Swap by swap on a minibinder for GrpE

The target was protein GrpE from Pseudomonadota.

Target sequence: MAEERRVDPEQQGGATPAGPGAGAPQKGGPDPTAGRKQGPAGKFAAGVGGKAQHRVAADSLELEKLRAEVEHLRNQLRLAVADSKNLRRLVQKEVEEAKTLSISDFVRDLIASCDNLEASLKNLSDDDNVHTGVKMTWDGLMSTLSSHGVSRVSPLGEQFDPRFHKAVTQAVDDSKPAGTVLEVVQAGYIIQTKVLRPALVIVSKTSSEQG

Starting binder sequence: MSEAERLRRQLRRGYREARRGASSARDFEERAIEALKRVLAKYPNAPRSQRKTIAEEFMAELREISAEIRNQ

All structures and binding changes described here were predicted by computation, and none was observed in an experiment.

Step 1 made the swaps L7I and R48F in the starting binder, and together they were predicted to stabilize the complex. Binder position 7, in the first helix, had no lasting contact with the target as either leucine or isoleucine. Arg48, in the third helix, had lain against the target's Ala171, Leu182 and Glu183 and formed salt bridges with Asp173 and Glu183. Phe48 gave up the salt bridges, kept the packing and also reached Ile202. An aromatic ring plausibly suited this largely nonpolar patch better than a charged group, although the swap was not tested alone. The binder's Glu56 now sat near the like-charged target Glu183. The variant became the running best.

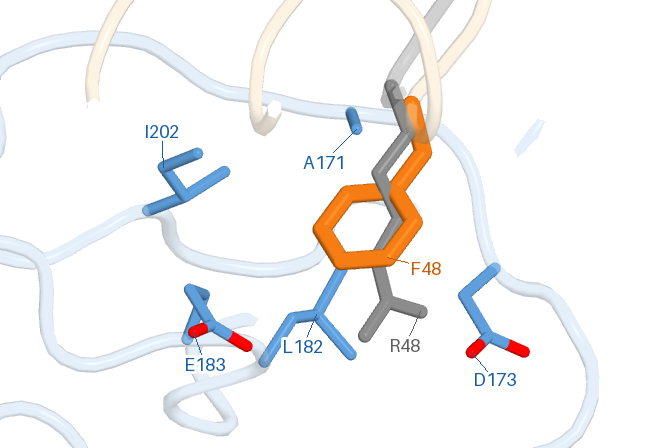
R48F beside target Ala171, Asp173, Leu182, Glu183 and Ile202, with the old side chain in gray, the new one in orange and the target's residues in blue. In every panel, a dashed line is a polar contact in that particular model; the text counts only contacts that most of the models share.

Step 2 combined E34W and K52G, for a large predicted loss. The binder's Glu34, in the second helix, had formed a salt bridge with the target's Lys166, while Lys52, in the third, had both leaned on and paired with target Glu183. Neither tryptophan nor glycine can supply those charges, and glycine also tends to weaken a helix. The variant could not be placed on the target reliably, so these remained possible reasons only. Both swaps were dropped.

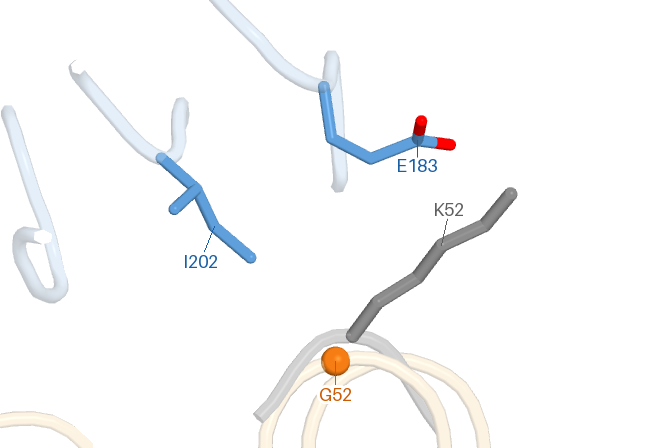
K52G near target Glu183 and Ile202, with the variant laid onto the earlier design's pose.

In step 3, K37F and R51S were computed to be strongly unfavorable. The binder's Lys37, in the second helix, had rested on target Val168, close to the positive charge of Lys166. Arg51, in the third helix, had lain against target Thr169 and hydrogen-bonded to it and to the backbone of Gln170. Serine is probably too short to do the same, and a rigid ring may have fitted poorly at 37. With no dependable model of the complex, the two effects could not be separated. The running best stood.

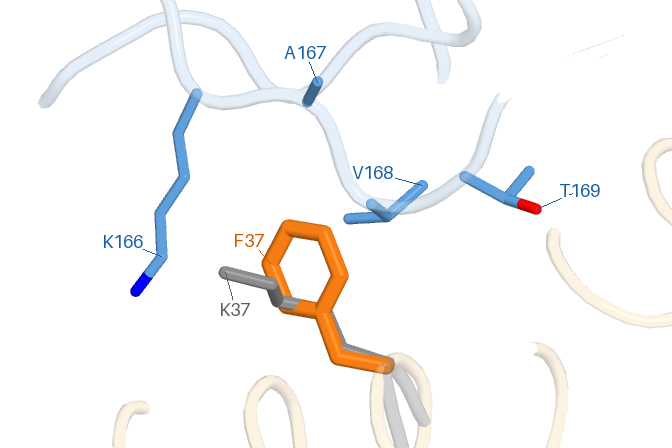
K37F near target Lys166, Ala167, Val168 and Thr169, with the variant superimposed on the earlier design's pose.

Step 4 tried K37L with R70L, and predicted affinity was much lower. The binder's Arg70, near the end of the third helix, had only grazed target Ala112. Leucine at 37 removed a positive charge from beside target Lys166, which might have been expected to help, yet no trustworthy binding arrangement emerged. Lysine's long, flexible chain may have suited the spot over Val168 better than either nonpolar replacement, but both had come with a second swap. The pair was set aside.

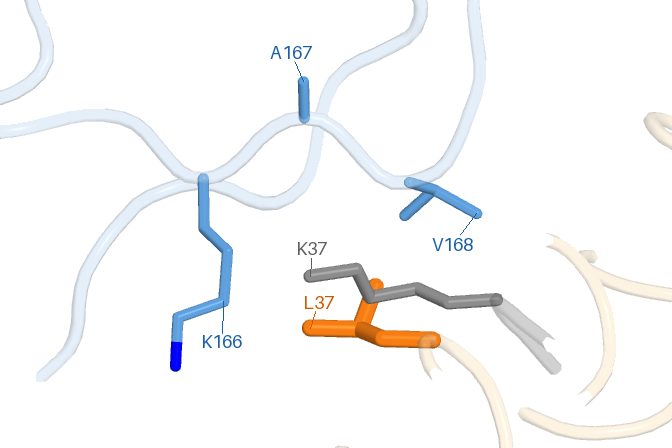
K37L beside target Lys166, Ala167 and Val168.

Step 5 made the single swap R51V, which gave a predicted gain. The binder lost the arginine's hydrogen bonds to target Thr169 and Gln170, and Val51 only brushed Thr169 and Ile202. Elsewhere, the backbone of Pro44, in the binder loop between the second and third helices, gained a hydrogen bond to target Lys205. A compact nonpolar residue may have let that loop settle against the target, which would have outweighed the arginine's polar contacts. The swap was carried forward in the new running best.

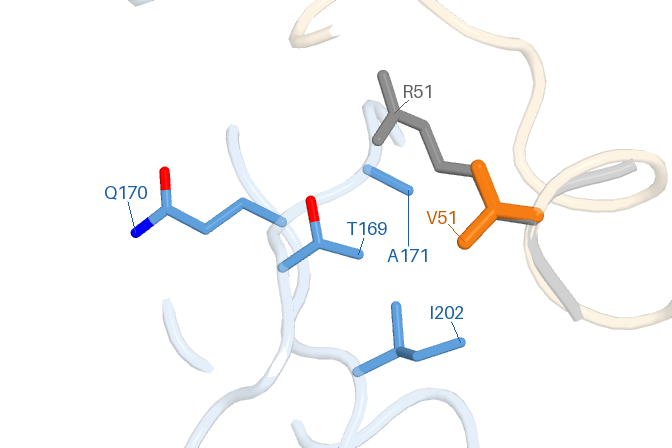
R51V among target Thr169, Gln170, Ala171 and Ile202.

Step 6 paired M1P with Y15L and was predicted to destabilize the complex. Neither the binder's first residue nor position 15, in the first helix, held a steady contact with the target before or after. The contacts did not explain the result, though an effect on the binder's own fold was possible. Neither swap was kept.

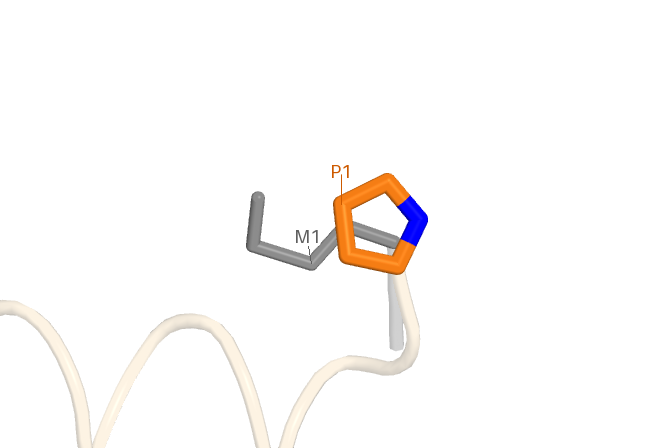
M1P, with no target residue close enough to be drawn.

For step 7 the swaps were N45S and F48Q, and the predicted loss was large. The binder's loop residue Asn45 had lightly touched target Lys205 and Gln210, and serine lost even that. Gln48 still lay against target Ala171 and Leu182 and made a hydrogen bond to Glu183, but it no longer reached Ile202. As in step 1, the result suggested that covering the nonpolar patch mattered more than a polar bond at its edge, although Ser45 may have shared the cost. The running best was unchanged.

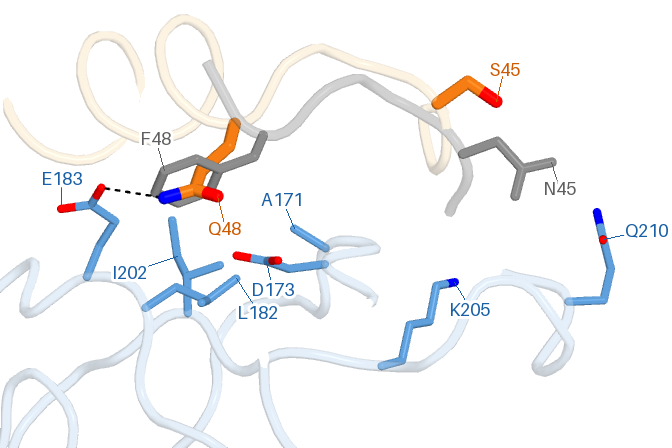
F48Q and N45S with target Ala171, Asp173, Leu182, Glu183, Ile202, Lys205 and Gln210.

Step 8 introduced F48L and M59Y, which were computed to be highly unfavorable. The binder's Phe48 had spanned target Ala171, Leu182, Glu183 and Ile202, and Met59, farther along the third helix, had lain on Val185 and Gln186. Leucine is nonpolar but may have covered too little of the patch, while tyrosine may have been too stiff and bulky for methionine's place. The variant's position on the target was too uncertain to decide between these ideas, and it was discarded.

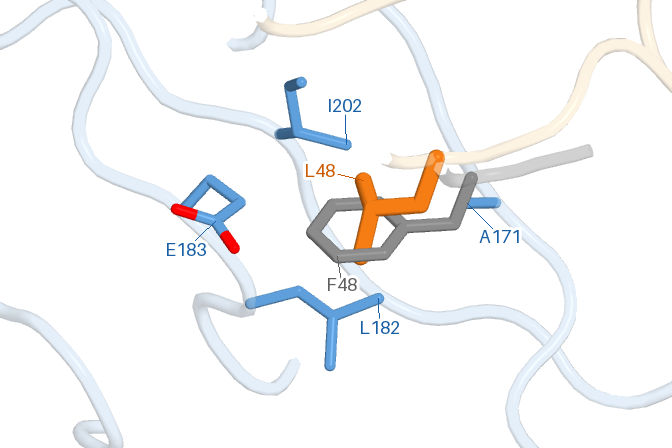
F48L beside target Ala171, Leu182, Glu183 and Ile202.

With R26F and R63S in step 9, predicted affinity was lower. Both binder arginines had faced a helical stretch of the target. Arg26, in the second helix, had lain against Arg108 and formed a salt bridge with Asp109, and Arg63, in the third, had rested on Asp115. Phe26 made no persistent contact, and Ser63 only skimmed Asn116. Long, positive side chains seemed better able to reach this partly acidic surface, so far as a double swap could show. Both arginines stayed.

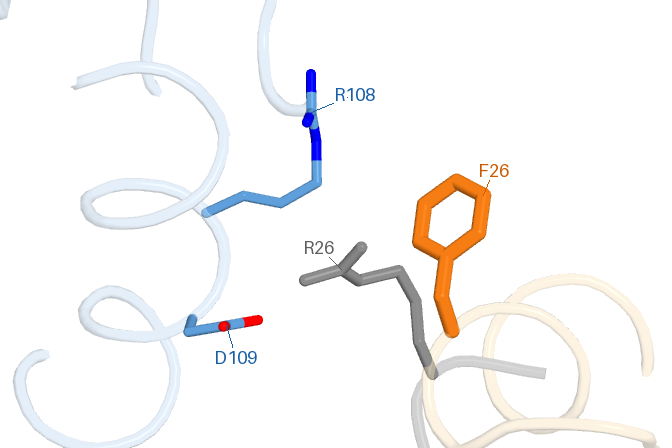
R26F near target Arg108 and Asp109.

Step 10 changed one residue, L36Y, and was predicted to destabilize the complex greatly. The binder's Leu36, in the second helix, had sat against target Val168, a simple fit between aliphatic side chains. The tyrosine variant gave no reliable bound structure. Its larger ring and hydroxyl group may have crowded the interface or disturbed the binder's own helix packing. Leu36 was retained.

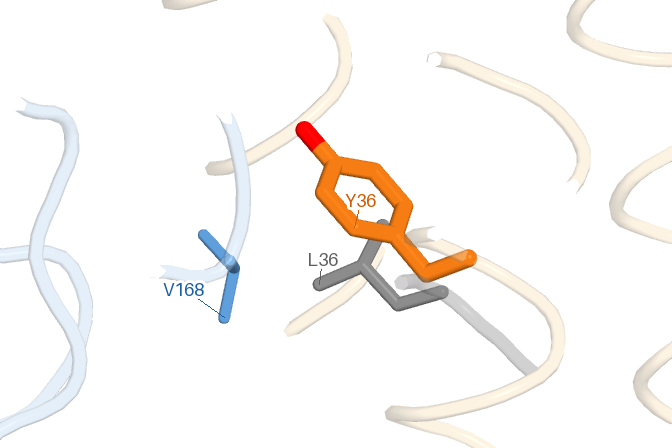
L36Y next to target Val168.

Step 11 brought together R26L and E56R, leaving predicted affinity about the same. The binder's Leu26 kept the contact with target Arg108 but lost the salt bridge to Asp109. In the third helix, Arg56 replaced the repulsion between Glu56 and target Glu183 with a salt bridge. The two changes may have cancelled, or each may have mattered little. The running best was not replaced.

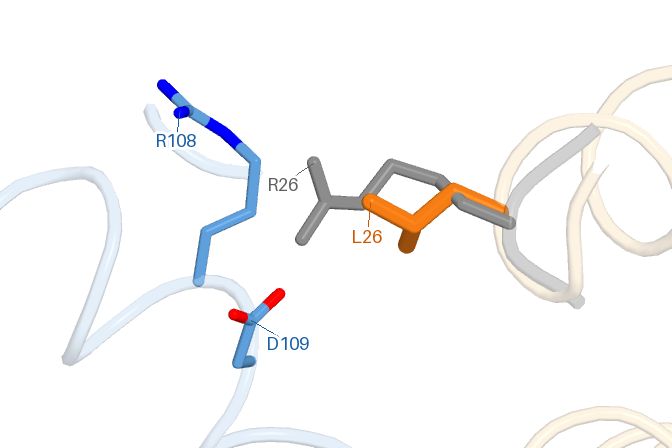
R26L beside target Arg108 and Asp109.

Step 12, with L40T and M59W, produced a large predicted loss. The binder's Leu40, in the second helix, had lain against target Thr169, and Met59 against Val185 and Gln186. Threonine is shorter and less suited to a helix, and tryptophan is far bulkier than methionine. No credible complex was modelled. Both aromatic replacements at 59 had now accompanied large losses, hinting at a need for a slim, flexible chain, though neither was tested alone. The swaps were abandoned.

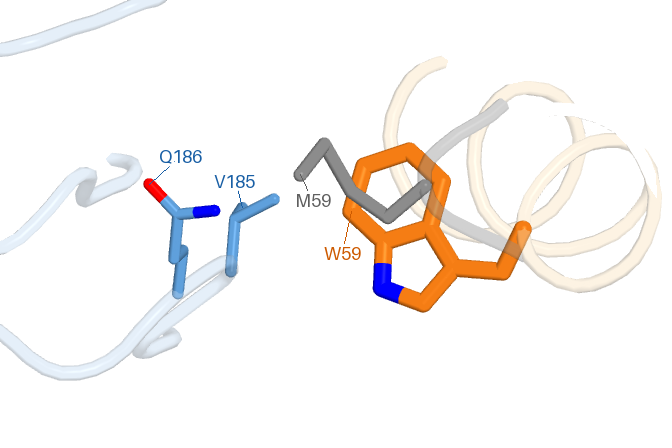
M59W near target Val185 and Gln186, with the variant laid onto the earlier design's pose.

In step 13, V51L and E56L were computed to be favorable. The binder's Leu51 sat firmly against target Thr169, which valine had only brushed. Leu56 removed the negative charge near target Glu183 and made a nonpolar contact with Val185. Both changes plausibly improved the fit, and leucine also favors a helix more than valine does, but their separate shares were unknown. This variant took over as the running best.

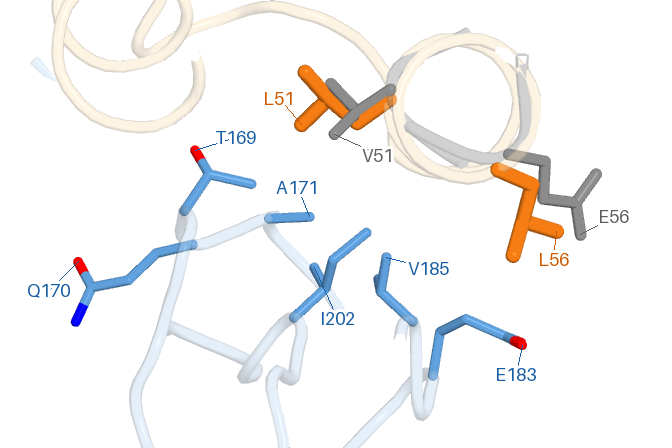
V51L and E56L with target Thr169, Gln170, Ala171, Glu183, Val185 and Ile202.

Step 14 tested P44A by itself, and predicted affinity fell. The backbone hydrogen bond from binder position 44 to target Lys205 disappeared, and Ala44 made only glancing contacts with Thr169, Gln170, Ala171 and Lys205. A new backbone hydrogen bond from the binder's Leu40 to target Thr169 evidently did not compensate. Proline's ring probably held the loop in a shape that presented its carbonyl to Lys205. The proline stayed.

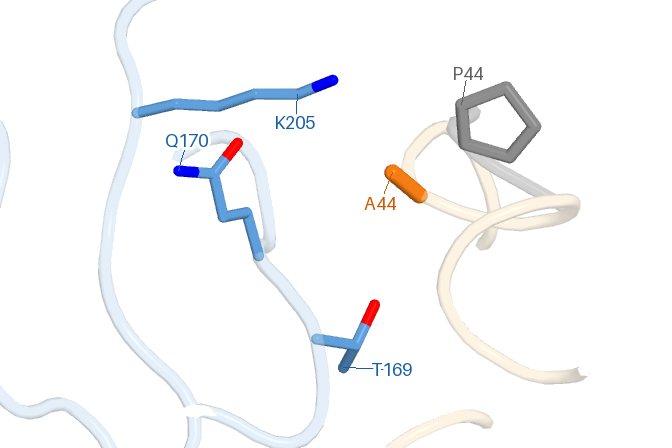
P44A near target Thr169, Gln170 and Lys205.

Step 15 applied F48K and L51R, a combination predicted to destabilize the complex severely. The binder's Phe48 had covered the target patch around Ala171, Leu182 and Ile202, with Leu51 a helical turn away on Thr169. The swaps put neighboring positive charges where nonpolar groups had been, and burying them would probably be costly. The variant had no well-defined placement, so its contacts could not be checked. It was not carried forward.

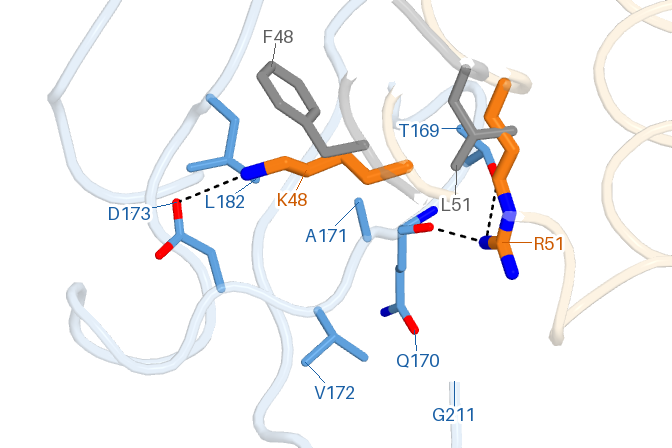
F48K and L51R with target Thr169, Gln170, Ala171, Val172, Asp173 and Leu182.

Step 16 made only K52L, which was computed to be strongly unfavorable. The binder's Lys52 had lain along target Glu183 and formed a salt bridge with it. Leucine could offer nonpolar surface but no countercharge, and the bound structure became uncertain. Together with the glycine variant in step 2, this suggested that the charge pair was an important anchor. Lys52 remained.

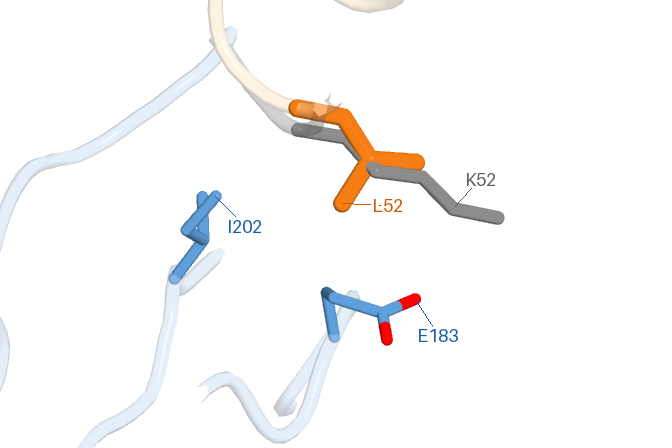
K52L near target Glu183 and Ile202, with the variant superimposed on the earlier design's pose.

Step 17 joined I33L with L51R, and predicted affinity was far lower. In the binder's second helix, Leu33 lay on target Leu200 as isoleucine had. Arg51 kept the contact with target Thr169 and recovered its hydrogen bonds to Thr169 and the Gln170 backbone. However, the binder's Pro44 lost its bond to target Lys205, and Lys37 no longer rested against Lys166. This mirrored step 5 and suggested that arginine at 51 interfered with the seating of the loop, although a contribution from Leu33 could not be excluded. Both swaps were dropped.

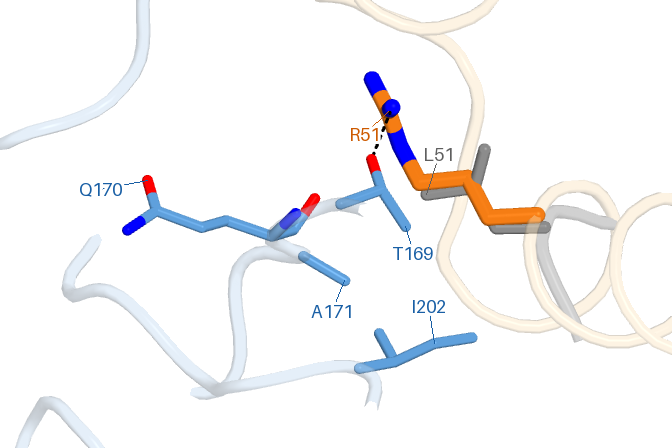
L51R among target Thr169, Gln170, Ala171 and Ile202.

The best design overall was the one from step 13, carrying L7I, R48F, R51L and E56L relative to the start. Its predicted affinity was much higher than the starting binder's, and its interface was modelled with confidence.

Final binder sequence: MSEAERIRRQLRRGYREARRGASSARDFEERAIEALKRVLAKYPNAPFSQLKTIALEFMAELREISAEIRNQ

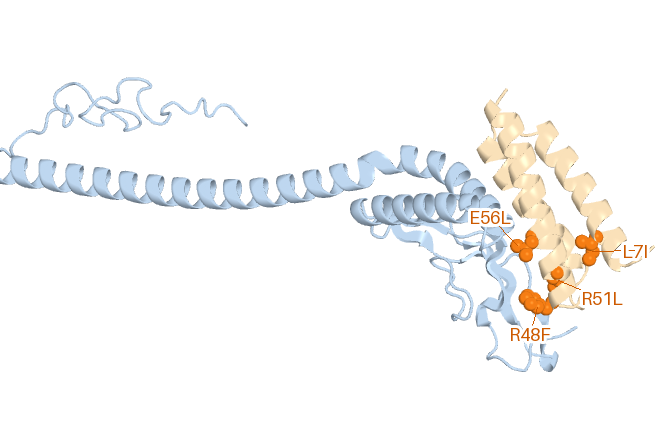
The whole final complex, with the target in pale blue, the binder in pale orange and the side chains that differ from the start as orange spheres.

For this target, the predictions favored nonpolar coverage of the strands and the adjoining loop. That meant phenylalanine at binder position 48 over target Ala171, Leu182 and Ile202, leucine or valine at 51 by Thr169, and leucine at 56 on Val185. Binder Leu36 on target Val168, Leu40 on Thr169, Ile33 on Leu200 and the flexible Met59 on Val185, Gln186 and Leu200 completed this surface. The predictions also favored a positive charge at binder position 52 for target Glu183, and proline at 44 to support the backbone bond to Lys205. With less direct evidence, they favored keeping binder Glu34 and Lys37 by target Lys166, Asn45 by Gln210, and Arg26 and Arg63 by Asp109 and Asp115.

The clearest things to avoid, each a predicted loss on its own, were tyrosine at binder position 36, alanine at 44 and leucine at 52, along with arginine in place of valine at 51. Paired swaps also argued against polar or smaller residues at 48 and aromatic rings at 59. Around positions 48 and 51, the predictions preferred well-fitted nonpolar side chains even at the price of hydrogen bonds and salt bridges.